The target is a bacterial cytoplasmic protein from Actinomycetes, and the binder is a nanobody of 118 residues.

Target sequence: MSAAGDRLQDTARRAALALPDVSHGYPFTPGLDVYKVAGKVFLIVTEDPDEQIITVKCEPEHARAQERGHASITPGRYLDKRHWISLGPGPGITERLVTDAVEDSYDLVAGQLPRRDRPSVR

Starting nanobody sequence: EVQLVESGGGLVQPGRSLTLSCAASGFTVEDSTLGWYRQAPGKQRELVAAIFGSYRLYADSVKGRFTISRDNAKNSIYLQMNSLRPEDTALYYCARFEVTDSNARNVWGQGTQVTVSS

Structure prediction before any mutation:
Amino acid sequence: MSAAGDRLQDTARRAALALPDVSHGYPFTPGLDVYKVAGKVFLIVTEDPDEQIITVKCEPEHARAQERGHASITPGRYLDKRHWISLGPGPGITERLVTDAVEDSYDLVAGQLPRRDRPSVR
Amino acid sequence: EVQLVESGGGLVQPGRSLTLSCAASGFTVEDSTLGWYRQAPGKQRELVAAIFGSYRLYADSVKGRFTISRDNAKNSIYLQMNSLRPEDTALYYCARFEVTDSNARNVWGQGTQVTVSS
Repeated sequence: MSAAGDRLQDTARRAALALPDVSHGYPFTPGLDVYKVAGKVFLIVTEDPDEQIITVKCEPEHARAQERGHASITPGRYLDKRHWISLGPGPGITERLVTDAVEDSYDLVAGQLPRRDRPSVR
Repeated sequence: EVQLVESGGGLVQPGRSLTLSCAASGFTVEDSTLGWYRQAPGKQRELVAAIFGSYRLYADSVKGRFTISRDNAKNSIYLQMNSLRPEDTALYYCARFEVTDSNARNVWGQGTQVTVSS
């Protein structure tokens, strides 16, 4: 565990829980905390003390740009690598970047729902 | 087509060992979140062990006795079960956790029976 990894994951959890109609839990195993909006996954927090990452949905072109710009951003671990990125602690991985990544993933996932299933506006 | 095929179950005496195998096709085990679950008659299916990346998790009831492992060359995962007890009797399933179109779900094998009895 590292202080930077703890801050990254705490930031991601706070950002997710501040959004409307979010639930989370461990649908497969206690080491993967899965955050959902209307039953759809937008954030996974990996509780591996040796690899403290989060994984979020991201548009493919933006995902590639984020990976090029940050050594600690990689294609989504153990998920669809075209549409998911994983963020670990590292240079340039600020609380603002983490918060934006979580919020953007939420918006992308919620925007793909039928209008009647979308969360109420904030 | 994604498939998981379990093997290695059987009838064994308490205190003995078994190794379960799960052969995967349609995906690579290295890039997956996988695990072993078990279900005894009349009980809910429960997690026994999970593997993702280099990380391994175990249910408290099996820690120190069971070991999950992965062989990327054979595209398989294994469950080494030592010091077996009657309460380990169950149908054992291999499972893959996946997220498709933002939907979380498990893909299950058919299961292999383990019976621990005198």

The site on the target combines strand residues, including Leu32, Lys40, Val41 and Trp84, with several loops. One loop runs from Pro27 to Gly31, another holds the acidic Asp48 and Asp50, and a third carries Arg77, Tyr78 and Lys81.

None of these nanobodies has been made or assayed, so every structure and outcome is computed. Numbering is sequential along each chain and follows no antibody scheme. Each design is built on, and compared with, the best so far, called the incumbent. Residues below are the binder's unless marked as the target's.

## Design 1: Leu57Tyr

Q: Is Leu57Tyr, in CDR2, predicted to improve binding, or is it a liability?

A: It improves predicted binding greatly, and this design becomes the incumbent. Both leucine and tyrosine rest against target Pro30, but an aromatic ring offers proline a broad, flat face, which may suit it better. Nearby, Tyr55 gives up target Pro49 and gains packing and a hydrogen bond with target Thr29.

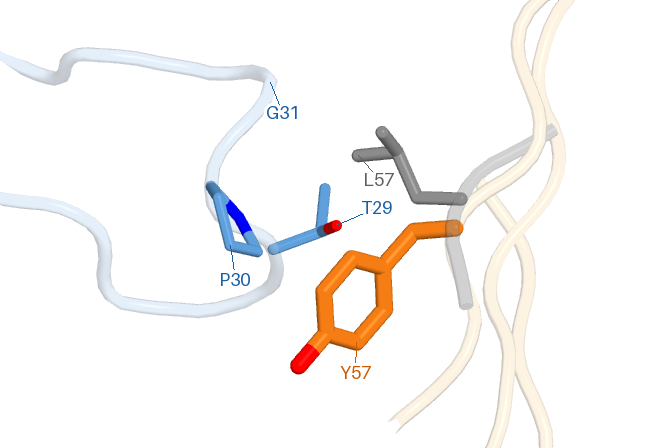
Leu57Tyr beside target Thr29, Pro30 and Gly31, with the old side chain gray, the new one orange and target residues blue. Throughout, dashed lines are the polar contacts of just the one model drawn; some don't hold up in repeat predictions, and the text doesn't count them.

## Design 2: Glu30Asp + Asp101Asn

Q: Judge the Glu30Asp + Asp101Asn variant: does predicted binding drop?

A: No, it climbs, and both substitutions are carried forward. In CDR1, Glu30 only grazes target Tyr78, whereas Asp30 hydrogen-bonds through its backbone to target Arg77. Asp31 and Ser54 add hydrogen bonds to target Tyr78 and Asp48, respectively. Position 101, in CDR3, stays at the fringe of target Lys40. Neither substitution can be credited separately.

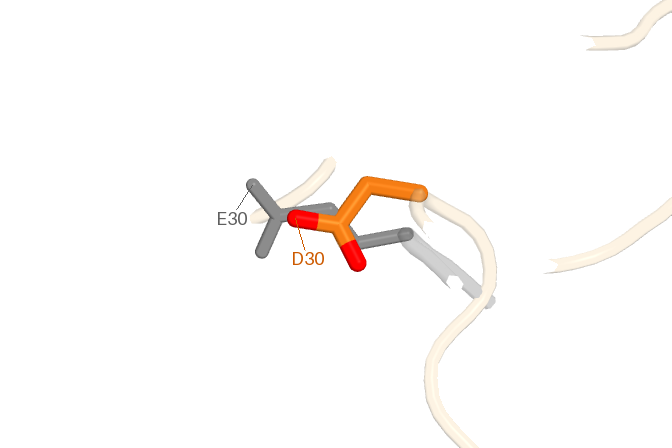
Glu30Asp, with no target residue close enough to be drawn.

## Design 3: Gly35Phe

Q: In your opinion, does Gly35Phe, in CDR1, push the modelled affinity up or down?

A: Down, by a long way. Glycine has little contact with target Phe28, and the new ring lies against target Thr29. However, Thr33 and Tyr37 stop packing against target Phe28, suggesting that the added bulk disturbs the space that residue occupies.

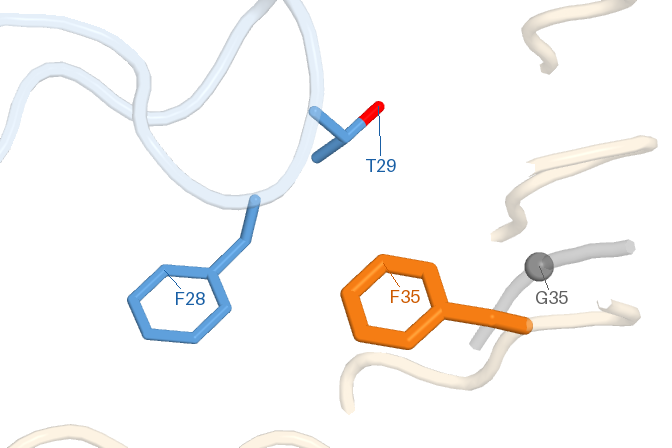
Gly35Phe with target Phe28 and Thr29.

## Design 4: Gly53Leu

Q: Which direction does computed binding move with Gly53Leu, in CDR2?

A: Sharply downward. Leucine touches target Glu51 and Tyr78, but the hydrogen bond from glycine's backbone to that tyrosine disappears. Its neighbours suffer too, with Phe52 no longer packing against target Tyr78, nor Ser54 against target Asp50. A side chain here probably keeps the loop from seating closely.

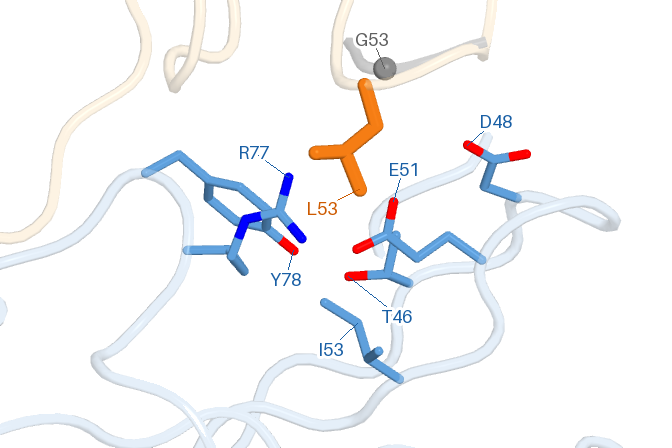
Gly53Leu among target Asp48, Glu51, Arg77 and Tyr78.

## Design 5: Phe52Ile

Q: Say whether Phe52Ile, in CDR2, raises predicted binding.

A: It doesn't; it lowers it greatly. Phenylalanine spans target Thr29, Gly31, Leu32, Thr46, Asp48 and Tyr78, of which isoleucine keeps only Leu32 and Tyr78. Hydrogen bonds from Asp31 and Gly53 to target Tyr78 also go. Hydrophobicity without the ring's reach seems insufficient.

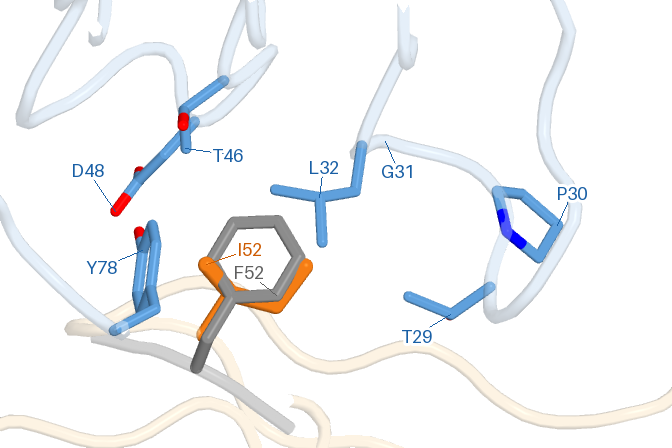
Phe52Ile with target Thr29, Gly31, Leu32, Thr46, Asp48 and Tyr78.

## Design 6: Ser54Arg + Ser102Asp

Q: Does Ser54Arg + Ser102Asp improve modelled binding, or is it a liability?

A: It's a liability. In CDR2, Ser54 hydrogen-bonds to target Asp48 and Asp50, which arginine hardly contacts despite its complementary charge. In CDR3, Asp102 keeps serine's backbone pairing with target Val41 and turns a hydrogen bond to target Lys57 into a salt bridge. The contacts point to position 54 as the cost, though that substitution is not isolated.

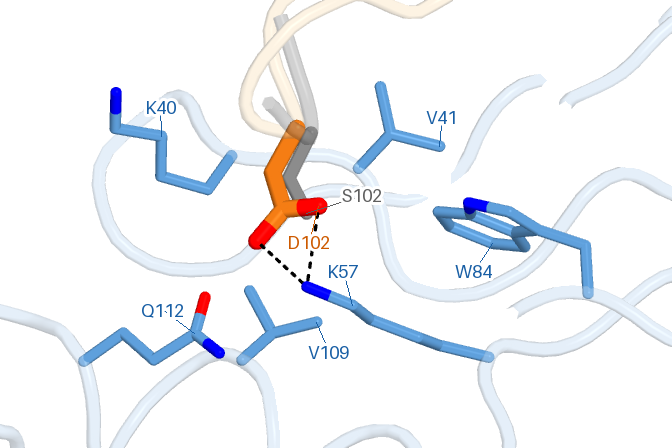
Ser102Asp with target Lys40, Val41 and Lys57.

## Design 7: Gly53Ala

Q: Judge the Gly53Ala variant: is binding expected to drop?

A: Yes, it drops, though less than with leucine. With just a methyl group added, the backbone hydrogen bond to target Tyr78 is lost, as is that from Ser54's backbone to target Asp48. Alanine offers only glancing contacts in return. The loop may need glycine's small size or its backbone freedom.

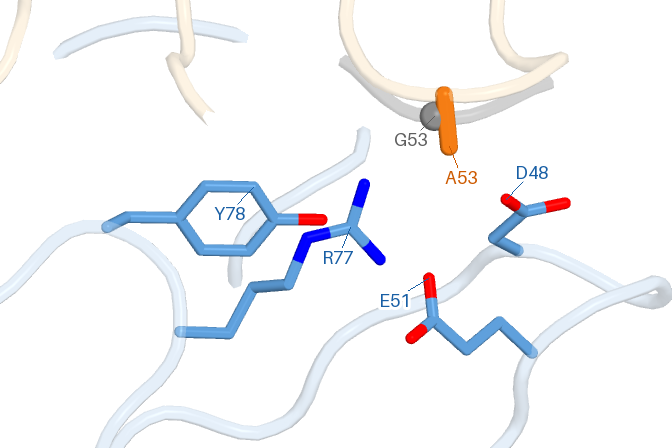
Gly53Ala near target Asp48, Glu51, Arg77 and Tyr78.

## Design 8: Ala95Tyr + Asn101Tyr

Q: I'd welcome your opinion on whether Ala95Tyr + Asn101Tyr, both in CDR3, pushes predicted affinity up or down.

A: Far down. Ala95 packs against target Phe28, while Tyr95 instead hydrogen-bonds to target Thr29. Tyr101 reaches target Lys57, Asp80 and His83, where asparagine only skims target Lys40. But the binder shifts, and Asp30 and Asp31 lose their bonds to target Arg77. Together, the larger side chains seem to pull CDR1 out of place.

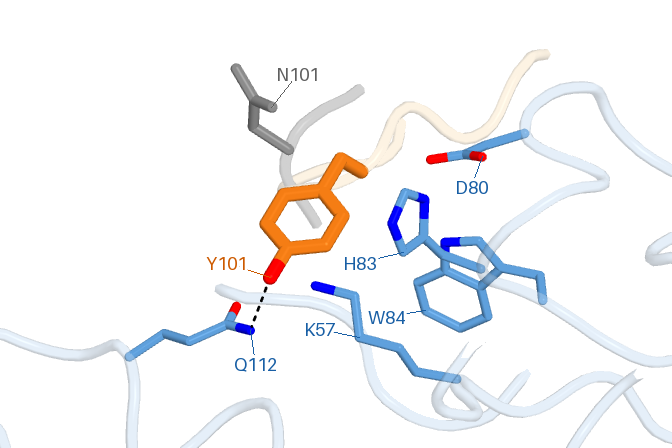
Asn101Tyr with target Lys57, Asp80 and His83.

## Design 9: Val99Asp

Q: Which direction does predicted binding move with Val99Asp, in CDR3?

A: Steeply downward. Valine sits on a hydrophobic patch formed by target Val41, Leu79 and Trp84. The variant cannot be placed reliably, so its contacts are unknown, but burying a carboxylate there would probably cost it its water with no partner to compensate.

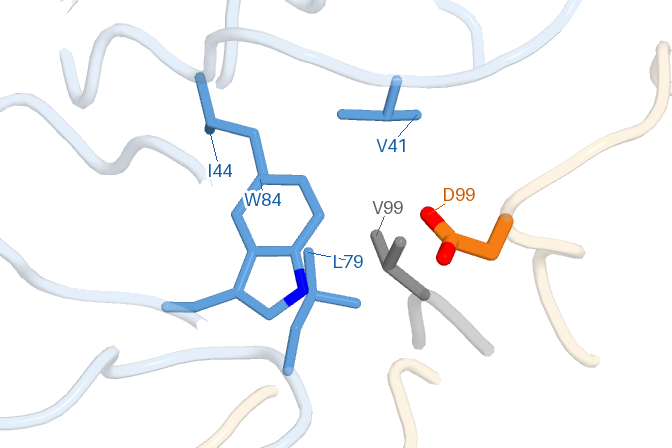
Val99Asp with target Val41, Ile44, Leu79 and Trp84.

## Design 10: Asp31Gln

Q: Say whether Asp31Gln, in CDR1, raises computed binding.

A: It doesn't; it lowers it. Aspartate forms salt bridges with target Arg77 and Lys81 and a hydrogen bond to the backbone of target Tyr78. Neutral glutamine merely brushes the basic residues, so the negative charge likely matters here.

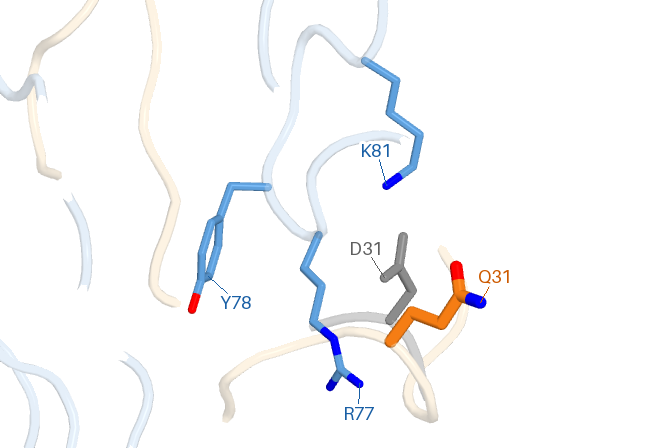
Asp31Gln beside target Arg77, Tyr78 and Lys81.

## Design 11: Ser54Ile + Ser102Asp

Q: Is Ser54Ile + Ser102Asp expected to improve binding, or is it a liability?

A: It's a large liability. Asp102 again forms a salt bridge with target Lys57, but isoleucine loses serine's hydrogen bonds to target Asp48 and Asp50, and CDR1 loses bonds to target Arg77 and Tyr78. Only position 54 differs from design 6, so a branched hydrocarbon appears to suit this acidic loop even less than arginine does.

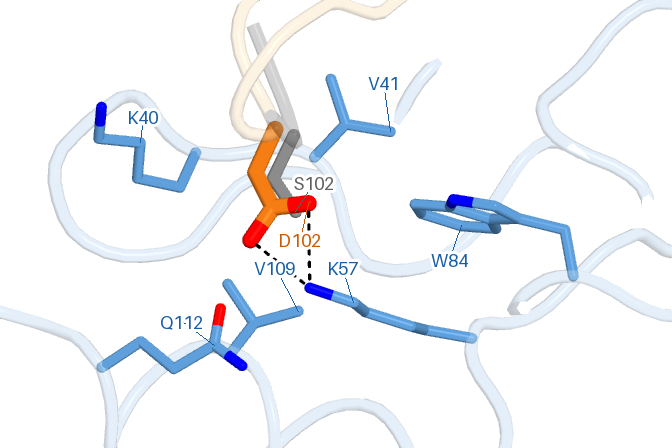
Ser102Asp near target Lys40, Val41, Lys57 and Trp84.

## Design 12: Phe52Gly

Q: Judge the Phe52Gly variant: does modelled binding drop?

A: Yes, it drops steeply. The ring's broad packing gives way to faint contact with target Asp48 and Arg77, and Asp30 and Asp31 lose their bonds to that arginine. As design 5 also suggests, the ring may help hold its polar neighbours in position.

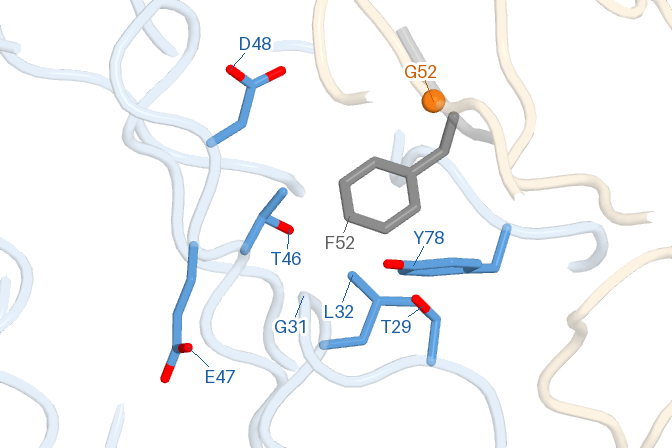
Phe52Gly with target Thr29, Leu32, Thr46, Asp48 and Tyr78.

## Design 13: Phe97Gly

Q: Would you say Phe97Gly, in CDR3, pushes computed affinity up or down?

A: Down, and greatly. Phe97 nestles against target Pro27, Phe28 and Leu32. No dependable bound arrangement emerges for the variant, but removing the ring presumably leaves a gap in this hydrophobic cluster.

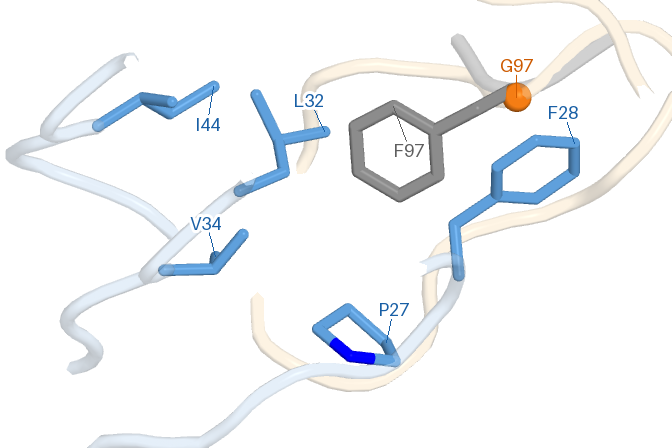
Phe97Gly, laid onto the earlier design's pose, with target Pro27, Phe28, Leu32, Val34 and Ile44.

## Design 14: Gly53Leu + Ser54Lys

Q: Which direction is binding predicted to move with Gly53Leu + Ser54Lys?

A: Far downward. Leucine again trades the backbone hydrogen bond for packing against target Glu51 and Tyr78, while lysine scarcely meets target Asp48 and replaces none of serine's bonds. Gly53Leu is already very costly alone, so lysine's share is uncertain.

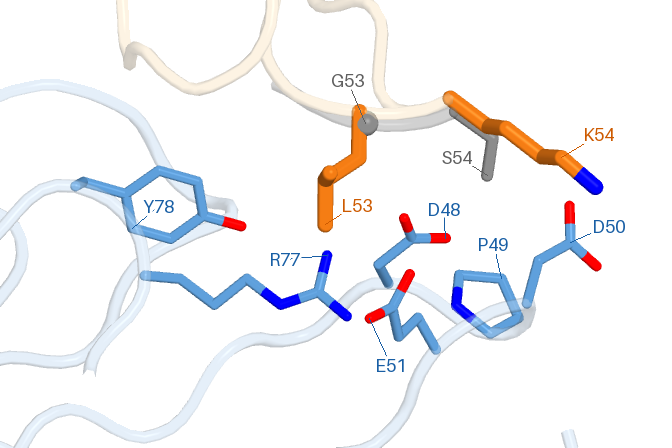
Gly53Leu + Ser54Lys with target Asp48, Asp50, Glu51 and Tyr78.

## Design 15: Asn103Thr

Q: Say whether Asn103Thr, in CDR3, raises predicted binding.

A: It doesn't; predicted binding is about flat, and the incumbent stays. Threonine keeps the hydrogen bond to target Lys40 while losing asparagine's packing against it. That packing seems to contribute little.

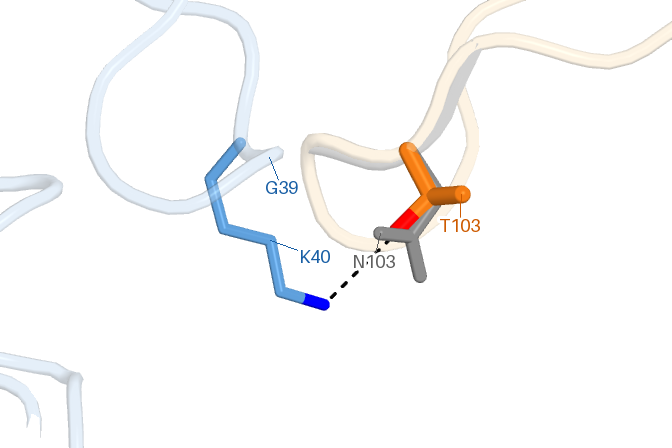
Asn103Thr beside target Gly39 and Lys40.

## Design 16: Phe97Pro

Q: Does Phe97Pro improve computed binding, or is it a liability?

A: It's a severe liability. As with glycine, the modelled complex is too uncertain for its contacts to be read. Proline's small ring is unlikely to cover target Pro27, Phe28 and Leu32 as phenylalanine does, and it may also distort the CDR3 backbone.

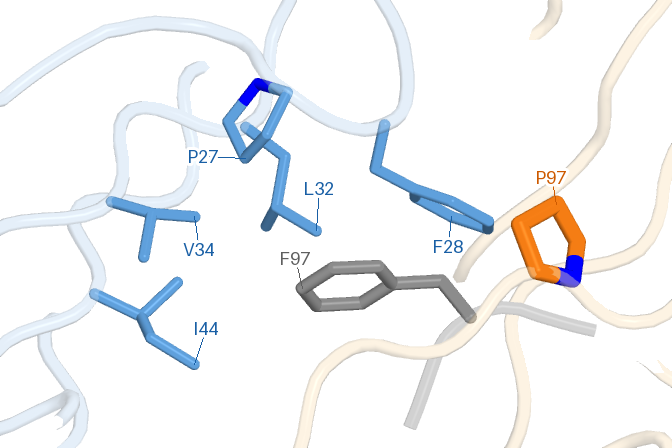
Phe97Pro with target Pro27, Phe28, Leu32, Val34 and Ile44.

## Design 17: Thr33Val

Q: Judge the Thr33Val variant, in CDR1: does predicted binding drop?

A: No, it climbs, and this design becomes the incumbent. Swapping a hydroxyl for a methyl preserves the shape and extends packing from target Phe28 to target Leu32 and Tyr78, plausibly a better match for these hydrophobic surroundings. Tyr55 also moves its hydrogen bonding from target Thr29 and Gly31 to the backbone of target Pro30.

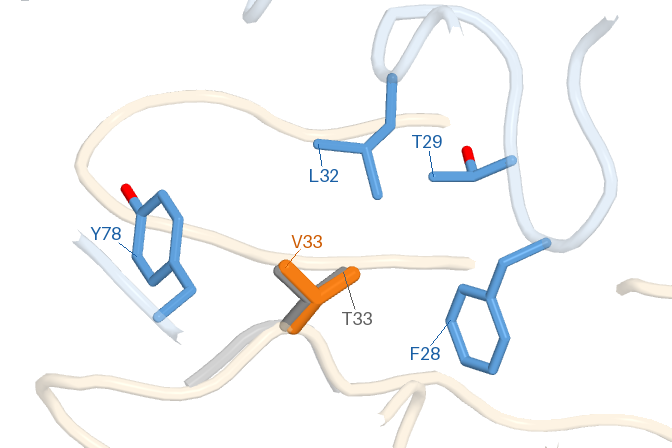
Thr33Val among target Phe28, Thr29, Leu32 and Tyr78.

## Design 18: Ser102Met

Q: In your view, does Ser102Met push modelled affinity up or down?

A: Neither direction, it seems, so serine stays. Methionine keeps the backbone pairing with target Val41 and adds packing against target Lys57, Val109 and Gln112, but loses the hydrogen bond to that lysine. The gain and the loss may roughly cancel.

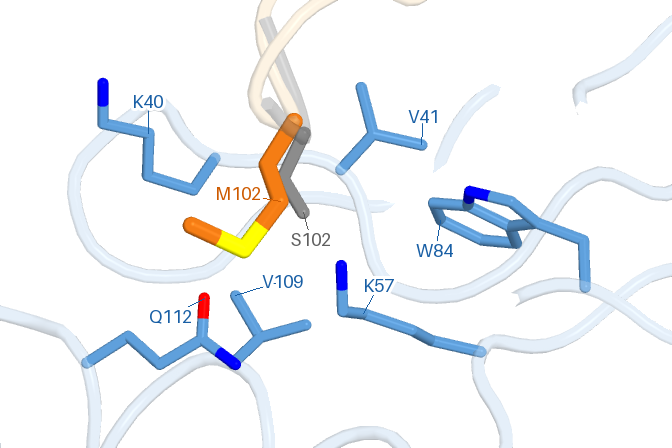
Ser102Met with target Lys40, Val41, Lys57, Val109 and Gln112.

## Design 19: Val99Met

Q: Which direction does computed binding move with Val99Met?

A: Downward. Methionine contacts target Val41, Leu79 and Trp84 just as valine does, so these contacts don't explain the result. Elsewhere, Phe97 leaves target Leu32 and Ser54 loosens its hold on the target's acidic loop, hinting that the longer side chain unsettles the fit.

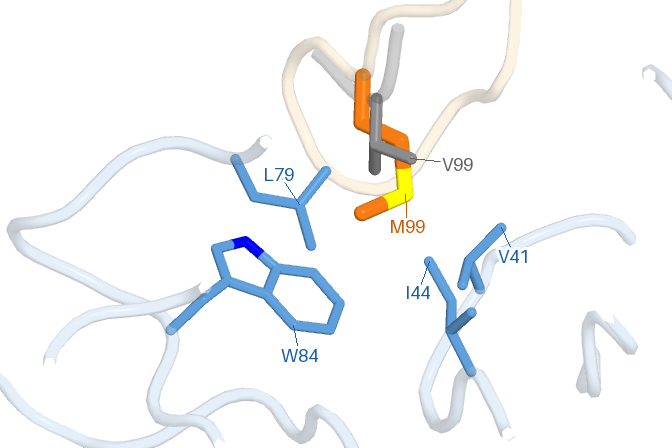
Val99Met with target Val41, Ile44, Leu79 and Trp84.

## What this target wants from a binder

The best overall is design 17, which carries Glu30Asp + Thr33Val + Leu57Tyr + Asp101Asn and is predicted to bind far better than the start.

Final sequence: EVQLVESGGGLVQPGRSLTLSCAASGFTVDDSVLGWYRQAPGKQRELVAAIFGSYRYYADSVKGRFTISRDNAKNSIYLQMNSLRPEDTALYYCARFEVTNSNARNVWGQGTQVTVSS

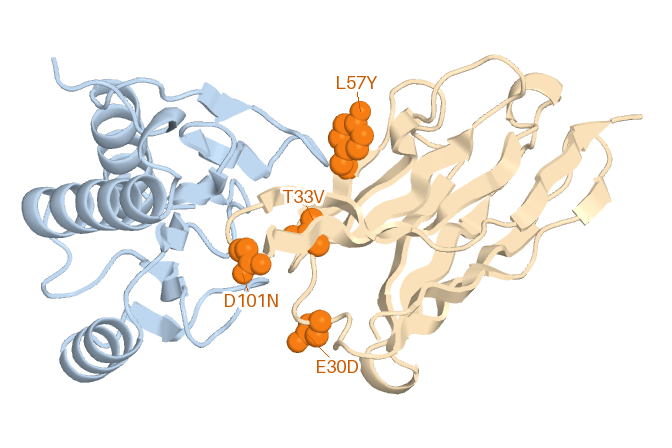
The whole final complex, with the target pale blue, the binder pale orange and the side chains that differ from the start as orange spheres.

The predictions favor a closely fitted hydrophobic centre. Aromatic rings at positions 52, 57 and 97 cover the target stretch from Pro27 to Leu32, supported by framework Tyr37 at target Phe28. Compact valines suit position 33, among target Phe28, Leu32 and Tyr78, and position 99, against target Val41, Leu79 and Trp84.

Around that centre they favor small residues that make polar contacts: aspartate at 31 for target Arg77 and Lys81, glycine at 53 for target Tyr78, and serine at 54 for target Asp48 and Asp50, although position 54 is varied only alongside other substitutions. There is more latitude at 102, where methionine preserves the backbone pairing, and at 103, where threonine preserves the hydrogen bond.

The predictions argue against removing the rings at 52 or 97, adding bulk at 35 or 53, placing tyrosines at 95 and 101 together, and making 99 acidic or longer. On this target, a new contact is seldom predicted to pay when it costs the bonds that CDR1 and CDR2 already make.